# Mutations in a minibinder against a Tsukamurella pyridoxamine 5'-phosphate oxidase family protein

The target was a pyridoxamine 5'-phosphate oxidase family protein from Tsukamurella, possibly a single domain of it, and the binder was a helical miniprotein of 75 residues. All structures and binding outcomes described here were predicted by computer, and none was measured.

Target sequence: MREEVKMLGSTDTKTLTSDQAWIQLAAENLGRLITSTEDGDVEIFPINYIRLSDVIMLRTESGTKLSTIATFPTVIFEVDHQDLENRSAWSVVVHATAHIVSNDWARRLASSCGLHPIAAPYGRDIVVLTPSSLSGRTFGTDRAQTGRPHPDDTSETDTKGQTLS

Starting binder sequence: MARRAYRGSGRKLTPEERERLLDDGRLIMRILMTVDNPELRRIGREFLEELEEAPDEELEDVLEDFVEEVERALA

Predicted structure:
Amino acid sequence: MREEVKMLGSTDTKTLTSDQAWIQLAAENLGRLITSTEDGDVEIFPINYIRLSDVIMLRTESGTKLSTIATFPTVIFEVDHQDLENRSAWSVVVHATAHIVSNDWARRLASSCGLHPIAAPYGRDIVVLTPSSLSGRTFGTDRAQTGRPHPDDTSETDTKGQTLS
Amino acid sequence: MARRAYRGSGRKLTPEERERLLDDGRLIMRILMTVDNPELRRIGREFLEELEEAPDEELEDVLEDFVEEVERALA
């Protein structure tokens, strides 16, 4: 039943290299954190982030979100963008391990690196996502690469740390 | 050497607080060692060495100095 995905990507889907995926991640500030729960369910949290080198930093409120991440630190993070004028889009999916940093000094450091309180005025904790893999794709027409990712296409190397096991 | 002469506090840390500070400090300092900024890479490396050698009562001072150096480097 996934005809729309198939139709969109029939000739116009292109795999991003890891470098291109990181460039796209650096250009946005809102993504979705996907976590597992104790019941085996999945939860999705829209959340502001920054890219810092080869990790992703989130700022979040304490509470059940943090205890879920502490218990099940293997997470997925997704960012996408649509360019409606050119009928194109990209998405990046990151498989990562989450680490919670609960200190005042880390909050200051994150702010200095561009993760400002405006995204989460009462967010007290920093979550660092260390990726085990990134996969990125673009969709649209041939000329729809107007998202401007492209120094290179080395599409086989879609993971930073290619061995995830 | 002279950097230790200006310690502001020797707070009492619980064992859990101490371990968390060390783990968090190590994580962040190692991340800085990979960024595309030579000054931040040097700061990460130098402060990681300091953090590993610091006695418990100096841990927060090391982390405070670390953040101040990062702030200065990004100013």

The site on the target combined a helix carrying W105, R108, L109, S112 and C113 with strand residues L52, V55, M57, H99, I100, V101 and V128, bordered by loop residues S53, S102 and N103. In the starting model, the binder's first helix lay across the strands and reached the target helix, while its third helix ran along W105, R108, L109 and S112.

Mutations always refer to the binder. Each mutant was made from, and compared with, the best design up to that point, called the reference. The starting binder was the first reference.

## I28P

I28P was predicted to diminish binding sharply. In the reference, I28 in the first helix rested against target W105 and L109, and the mutant could not be placed reliably on the target. Proline lacks the backbone NH needed for helical hydrogen bonding, so it probably disturbed the helix as well as removing a well-placed hydrophobic side chain.

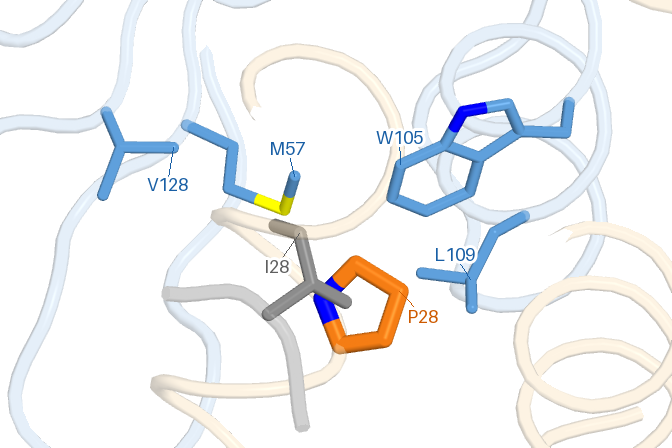
I28P laid onto the reference pose near target M57, W105, L109 and V128, with the old side chain in gray, the new one in orange and target residues in blue. Here and below, any dashes link polar atoms that lie close in one sampled model; a bond that most other predictions lack is treated as absent in the text.

## E64Q

The E64Q mutant came out behind in the prediction. E64, in the third helix, had formed a salt bridge with target R108. Glutamine has nearly the same shape but no charge, and its binding mode was uncertain. A plausible reading is that it gave up the attraction to R108 without offering anything in exchange.

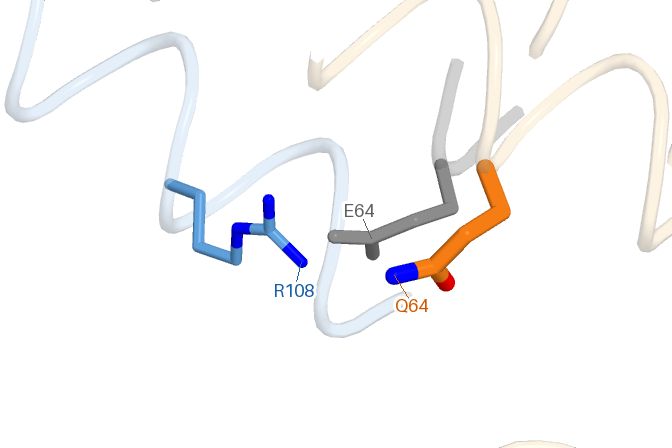
E64Q beside target R108.

## D24K

Predicted binding fell with D24K. The aspartate, in the first helix, had hydrogen-bonded to target H99 and lain against V101 and W105. The lysine only grazed N103, and the binder adopted a different pose. A long, positive side chain apparently could not occupy the space used by the short acidic one.

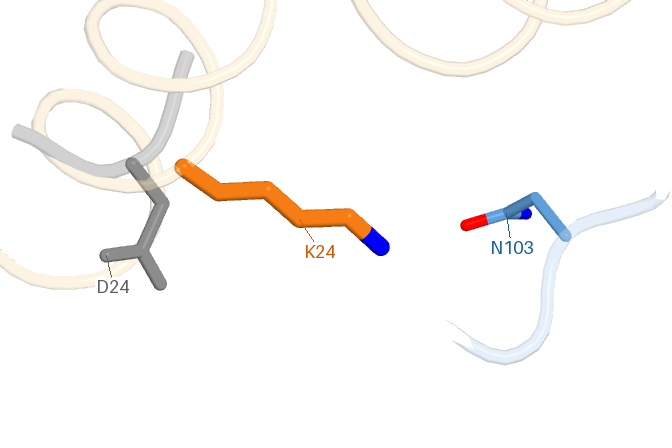
D24K near target N103, with the reference binder laid onto the new pose.

## V67E

V67E was also predicted to diminish binding. V67 in the third helix had sat against target W105 and R108, and no dependable pose emerged after its replacement. Although glutamate can pair with arginine, this position seems to have needed a nonpolar surface for the tryptophan ring and the aliphatic part of R108.

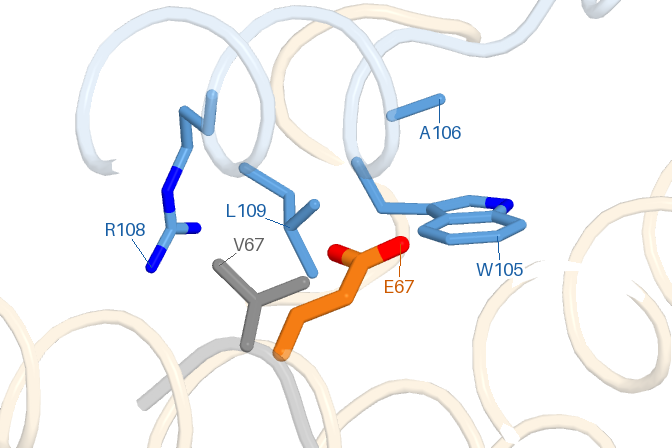
V67E laid onto the reference pose, with target W105, A106, R108 and L109.

## V35Q/F66I

The prediction placed V35Q/F66I behind the reference. V35, in the loop after the first helix, had touched target S53, and F66 in the third helix had met W105 and L109. Neither replacement kept a consistent contact. Binder T34 also lost its hydrogen bonds to S53, and a new salt bridge from binder R30 to target D54 evidently did not compensate. Either mutation, or both, could have been responsible.

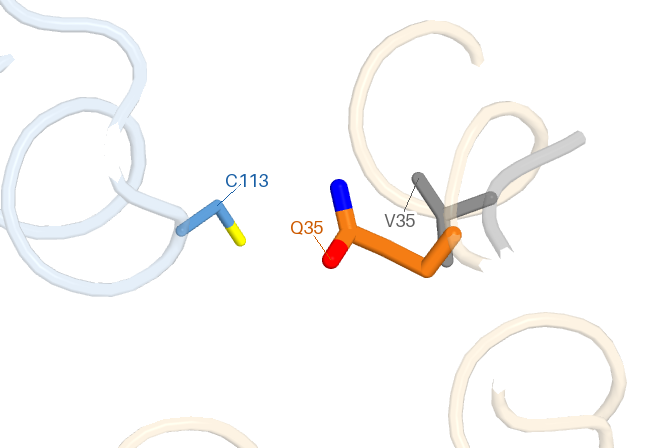
V35Q with target C113, the reference binder being laid onto the new pose.

## F47L/E71S

Together, F47L and E71S lowered predicted binding. F47, in the second helix, had made no lasting contact with the target, whereas E71 in the third had formed a salt bridge with target R108. The mutant's position was poorly defined. Loss of that charge pair is one explanation, but the smaller residue at 47 could also have altered the binder's own packing.

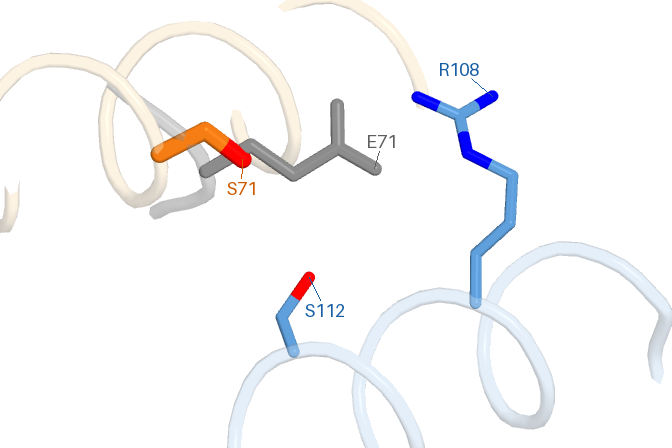
E71S laid onto the reference pose, next to target R108 and S112.

## D24Y/L27F

D24Y/L27F came out far behind in the prediction. D24 had contacted target H99, V101 and W105, and L27, one helical turn away, had lain on H99 and V128. With aromatic rings at both positions, no credible complex was obtained. The added bulk may have held the first helix off the target's strands, although the separate effects were unknown.

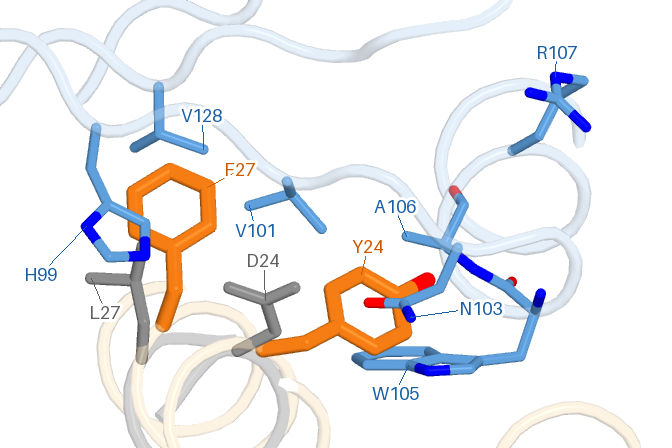
D24Y/L27F laid onto the reference pose, among target residues including H99, V101, W105 and V128.

## I31Y

I31Y was predicted to diminish binding. I31, in the first helix, had fitted against target L52 and V55, whereas the tyrosine kept only L52 and the pose shifted. Binder L21 gained contact with W105, but L27 left H99 and T34 lost its hydrogen bonds to S53. The larger ring appears to have displaced the helix at its neighbours' expense.

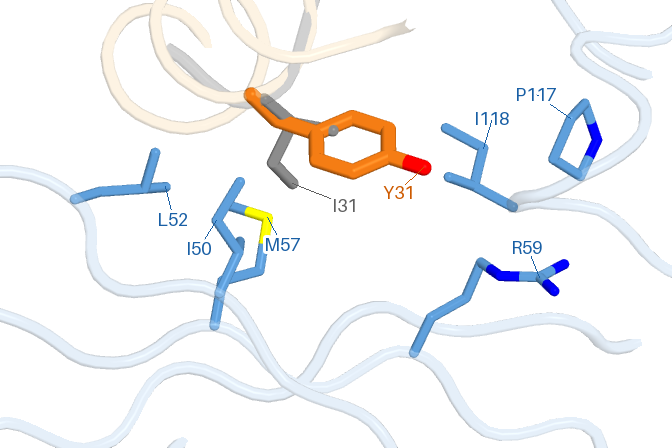
I31Y near target I50, L52, M57 and R59, with the reference binder laid onto the new pose.

## D24T/E71N

A large drop in predicted binding followed D24T/E71N. The pair replaced the aspartate that hydrogen-bonded to target H99 and the glutamate that paired with R108, and the model gave no trustworthy arrangement. Removing an acidic contact from each of the binding helices may explain this, and threonine and asparagine are also relatively poor helix formers.

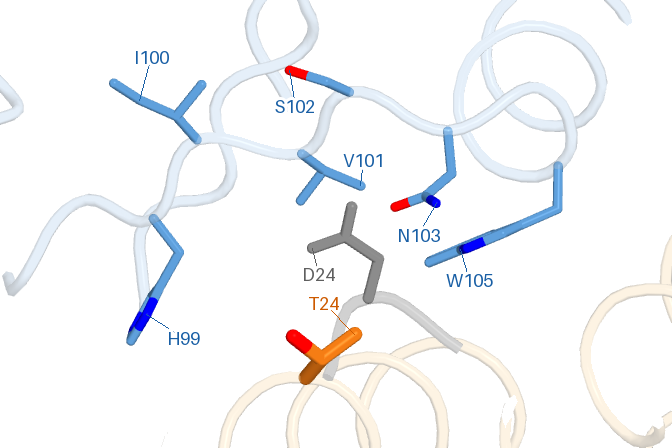
D24T with target H99, I100, V101, S102, N103 and W105.

## E64W

E64W was predicted to boost binding and became the reference. In place of the glutamate's salt bridge to target R108, the tryptophan lay against D104, W105 and R108. Binder E71 added close contact with R108, while F66 lost touch with L109. The charge at 64 was therefore replaceable: a broad indole ring, which can pack against both aromatic and arginine side chains, probably supplied surface that glutamine had not.

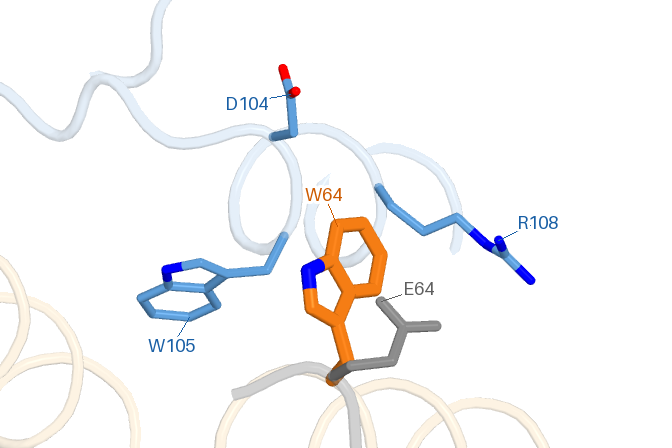
E64W beside target D104, W105 and R108.

## N37Q/W64D

N37Q/W64D fell well behind the new reference in the prediction. Loop position 37 had no regular contact with the target before or after. D64 formed a salt bridge with target R108 but gave up the tryptophan's packing against D104, W105 and R108, and binder E71 no longer nestled against R108. These changes suggested that the ion pair was a poor substitute for the ring.

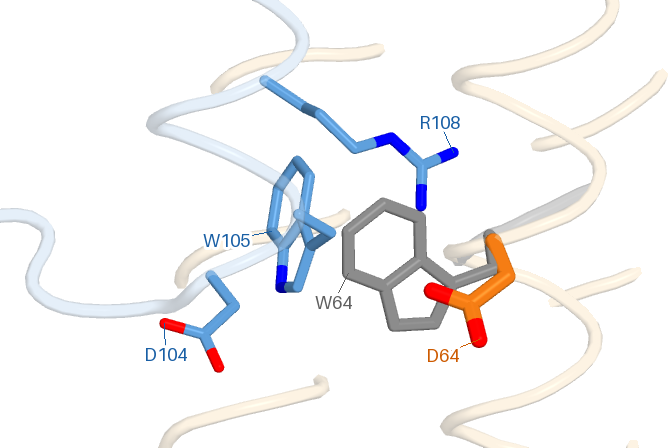
W64D with target D104, W105 and R108.

## D24P/L63F

D24P/L63F was predicted to diminish binding greatly. In this reference D24 lay against target V101 and W105, and proline retained only V101. Position 63, in the third helix, touched W105 as either leucine or phenylalanine. Binder I28 lost W105, while L32 and F66 gained L109. Distortion of the first helix by proline is a likely cause, though crowding by F63 was not excluded.

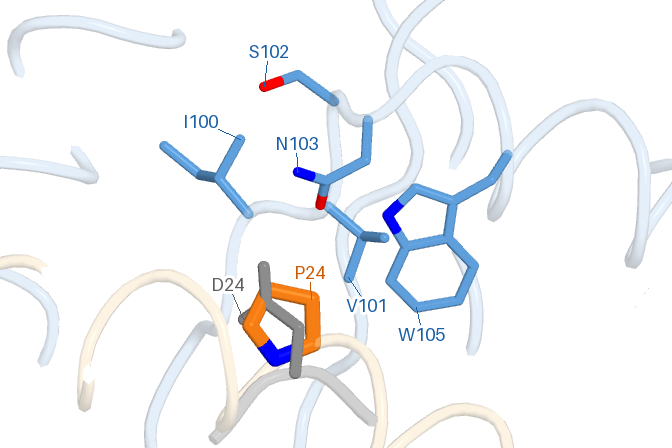
D24P near target I100, V101, S102, N103 and W105.

## L27Y/I31V

The L27Y/I31V mutant came out behind in the prediction. Y27 kept the leucine's contacts with target H99 and V128 and added a hydrogen bond to T130, and binder I28 reached V101. However, the shorter V31 held V55 without L52, and T34 lost a hydrogen bond to S53. The losses around L52 and S53 may have outweighed the gains, but Y27 was not assessed alone.

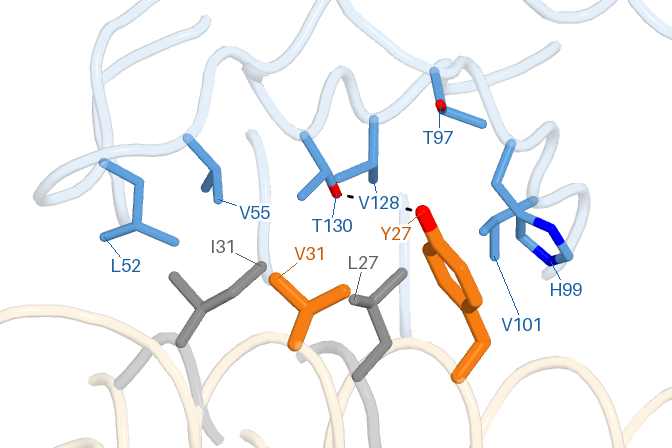
L27Y/I31V with target residues including L52, V55, H99, V128 and T130.

## N37Q

N37Q alone left predicted binding essentially unchanged, and the reference was retained. Neither amide side chain engaged the target consistently from this loop. The result pointed to W64D as the main source of the earlier decline in N37Q/W64D.

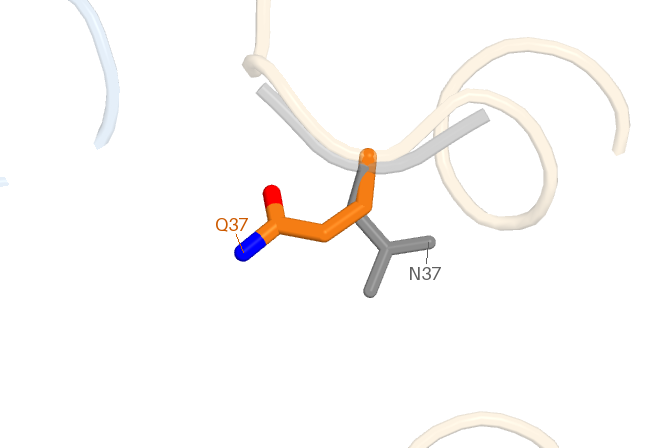
N37Q, with no target residue close enough to be drawn.

## D24G/E71F

Predicted binding dropped steeply with D24G/E71F. D24 had rested on target V101 and W105, and E71 had lain along R108, formed a salt bridge with it and hydrogen-bonded to S112. The mutant's placement was unreliable. Glycine removes the side chain and loosens a helix, while phenylalanine can make neither polar interaction, so both mutations may have contributed.

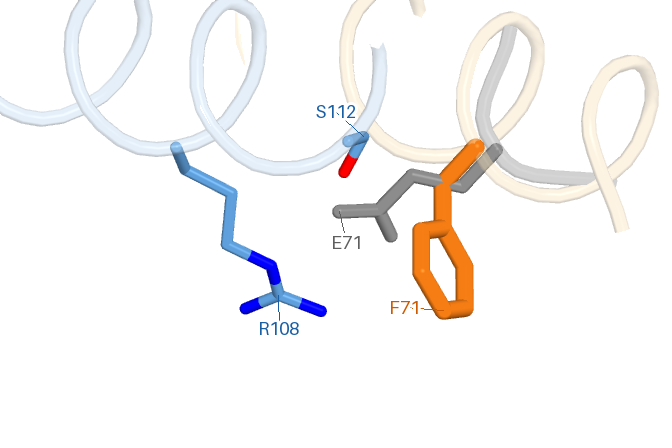
E71F laid onto the reference pose, beside target R108 and S112.

## W64D/V67Y

W64D/V67Y came out far behind in the prediction. W64 had covered target D104, W105 and R108, and V67 had fitted among W105, R108 and L109. No well-defined complex remained. Tyrosine may have been too large for the valine's place, but W64D had already been implicated in a large decline, so the cost of V67Y could not be judged separately.

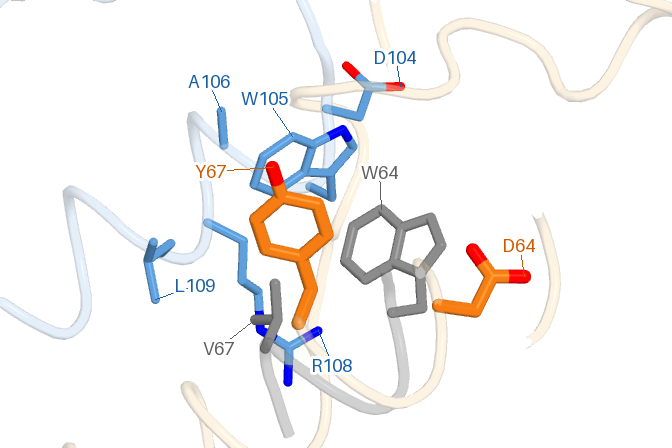
W64D/V67Y laid onto the reference pose, with target D104, W105, A106, R108 and L109.

## L32F/W64D

L32F/W64D was predicted to boost binding, and both mutations were carried into the new reference. L32, in the first helix, had not reliably reached the target, whereas F32 lay against both L52 and L109. D64 only brushed W105 and R108, where tryptophan had packed closely.

Because W64D had otherwise appeared only in mutants that fell far behind, F32 was the probable source of the gain, although it was never tried alone. Its longer reach let it span hydrophobic residues on a target strand and the target helix, which may have made packing at 64 less necessary.

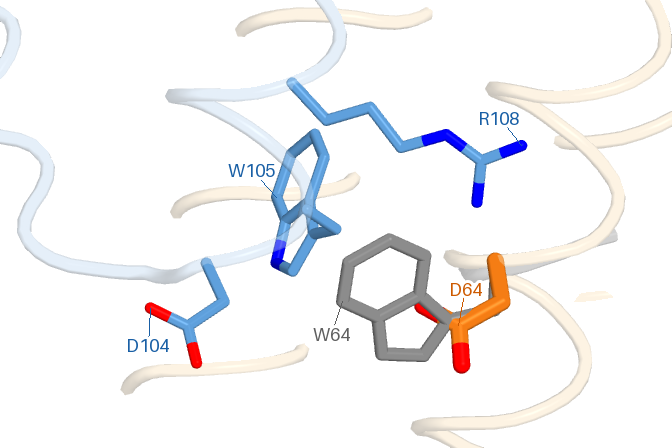
W64D next to target D104, W105 and R108.

## V35F/E50D

V35F/E50D was predicted to diminish binding substantially. In the reference, V35 only skimmed target L52 and S53, and E50 in the second helix had no persistent target contact. The mutant could not be positioned with confidence. These sparse contacts did not explain so large an effect; crowding near S53 and a less stable second helix were both possible.

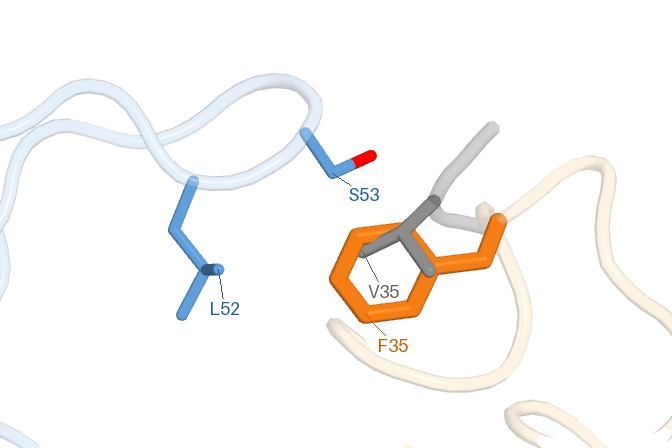
V35F near target L52 and S53.

## The final design

The best design overall was the L32F/W64D mutant, which differed from the starting binder by L32F and E64D. It came out far ahead of the start in the prediction, with a confidently modelled interface. F32 combined with W64 was not tested.

Final binder sequence: MARRAYRGSGRKLTPEERERLLDDGRLIMRIFMTVDNPELRRIGREFLEELEEAPDEELEDVLDDFVEEVERALA

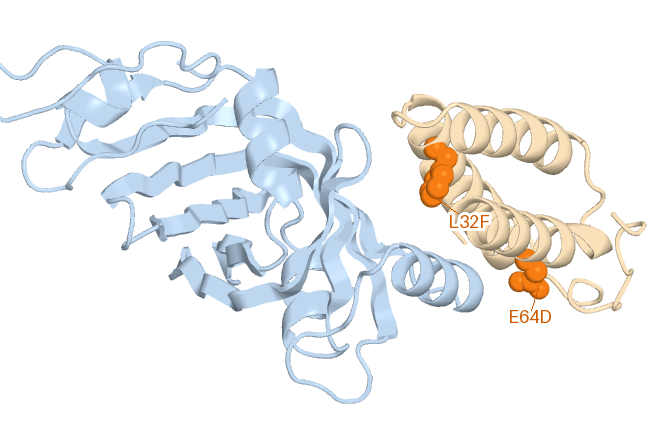
The final complex, with the target in pale blue, the binder in pale orange and the side chains that differ from the start as orange spheres.

## What the predictions favor at this site

The predictions favored a hydrophobic centre built around target L52, W105 and L109. On the binder's first helix, this meant an aromatic F32 spanning L52 and L109, flanked by medium-sized aliphatic residues: L27 on H99 and V128, I28 on W105, and I31 on L52 and V55. On the third helix, L63 met W105, F66 and V70 met L109, and the small, nonpolar V67 fitted among W105, R108 and L109.

Polar residues held the edges, with the short D24 against target V101, T34 hydrogen-bonding to S53, and the acidic E71 engaging R108 and S112. Every mutant that altered 24 or 71 fell behind, although only D24K was tested singly. Position 64 depended on context: tryptophan was favored over glutamate when 32 was leucine, while aspartate was accommodated alongside F32. Loop position 37 tolerated a conservative change.

The predictions argued against proline in the first helix, lysine at 24, tyrosine at 31, glutamate at 67 and glutamine at 64. Mutants that broke T34's hydrogen bonding to S53 also fell behind, even when they gained polar contacts elsewhere. Added bulk was favored where it reached more of the target's surface while leaving the neighbouring contacts largely in place.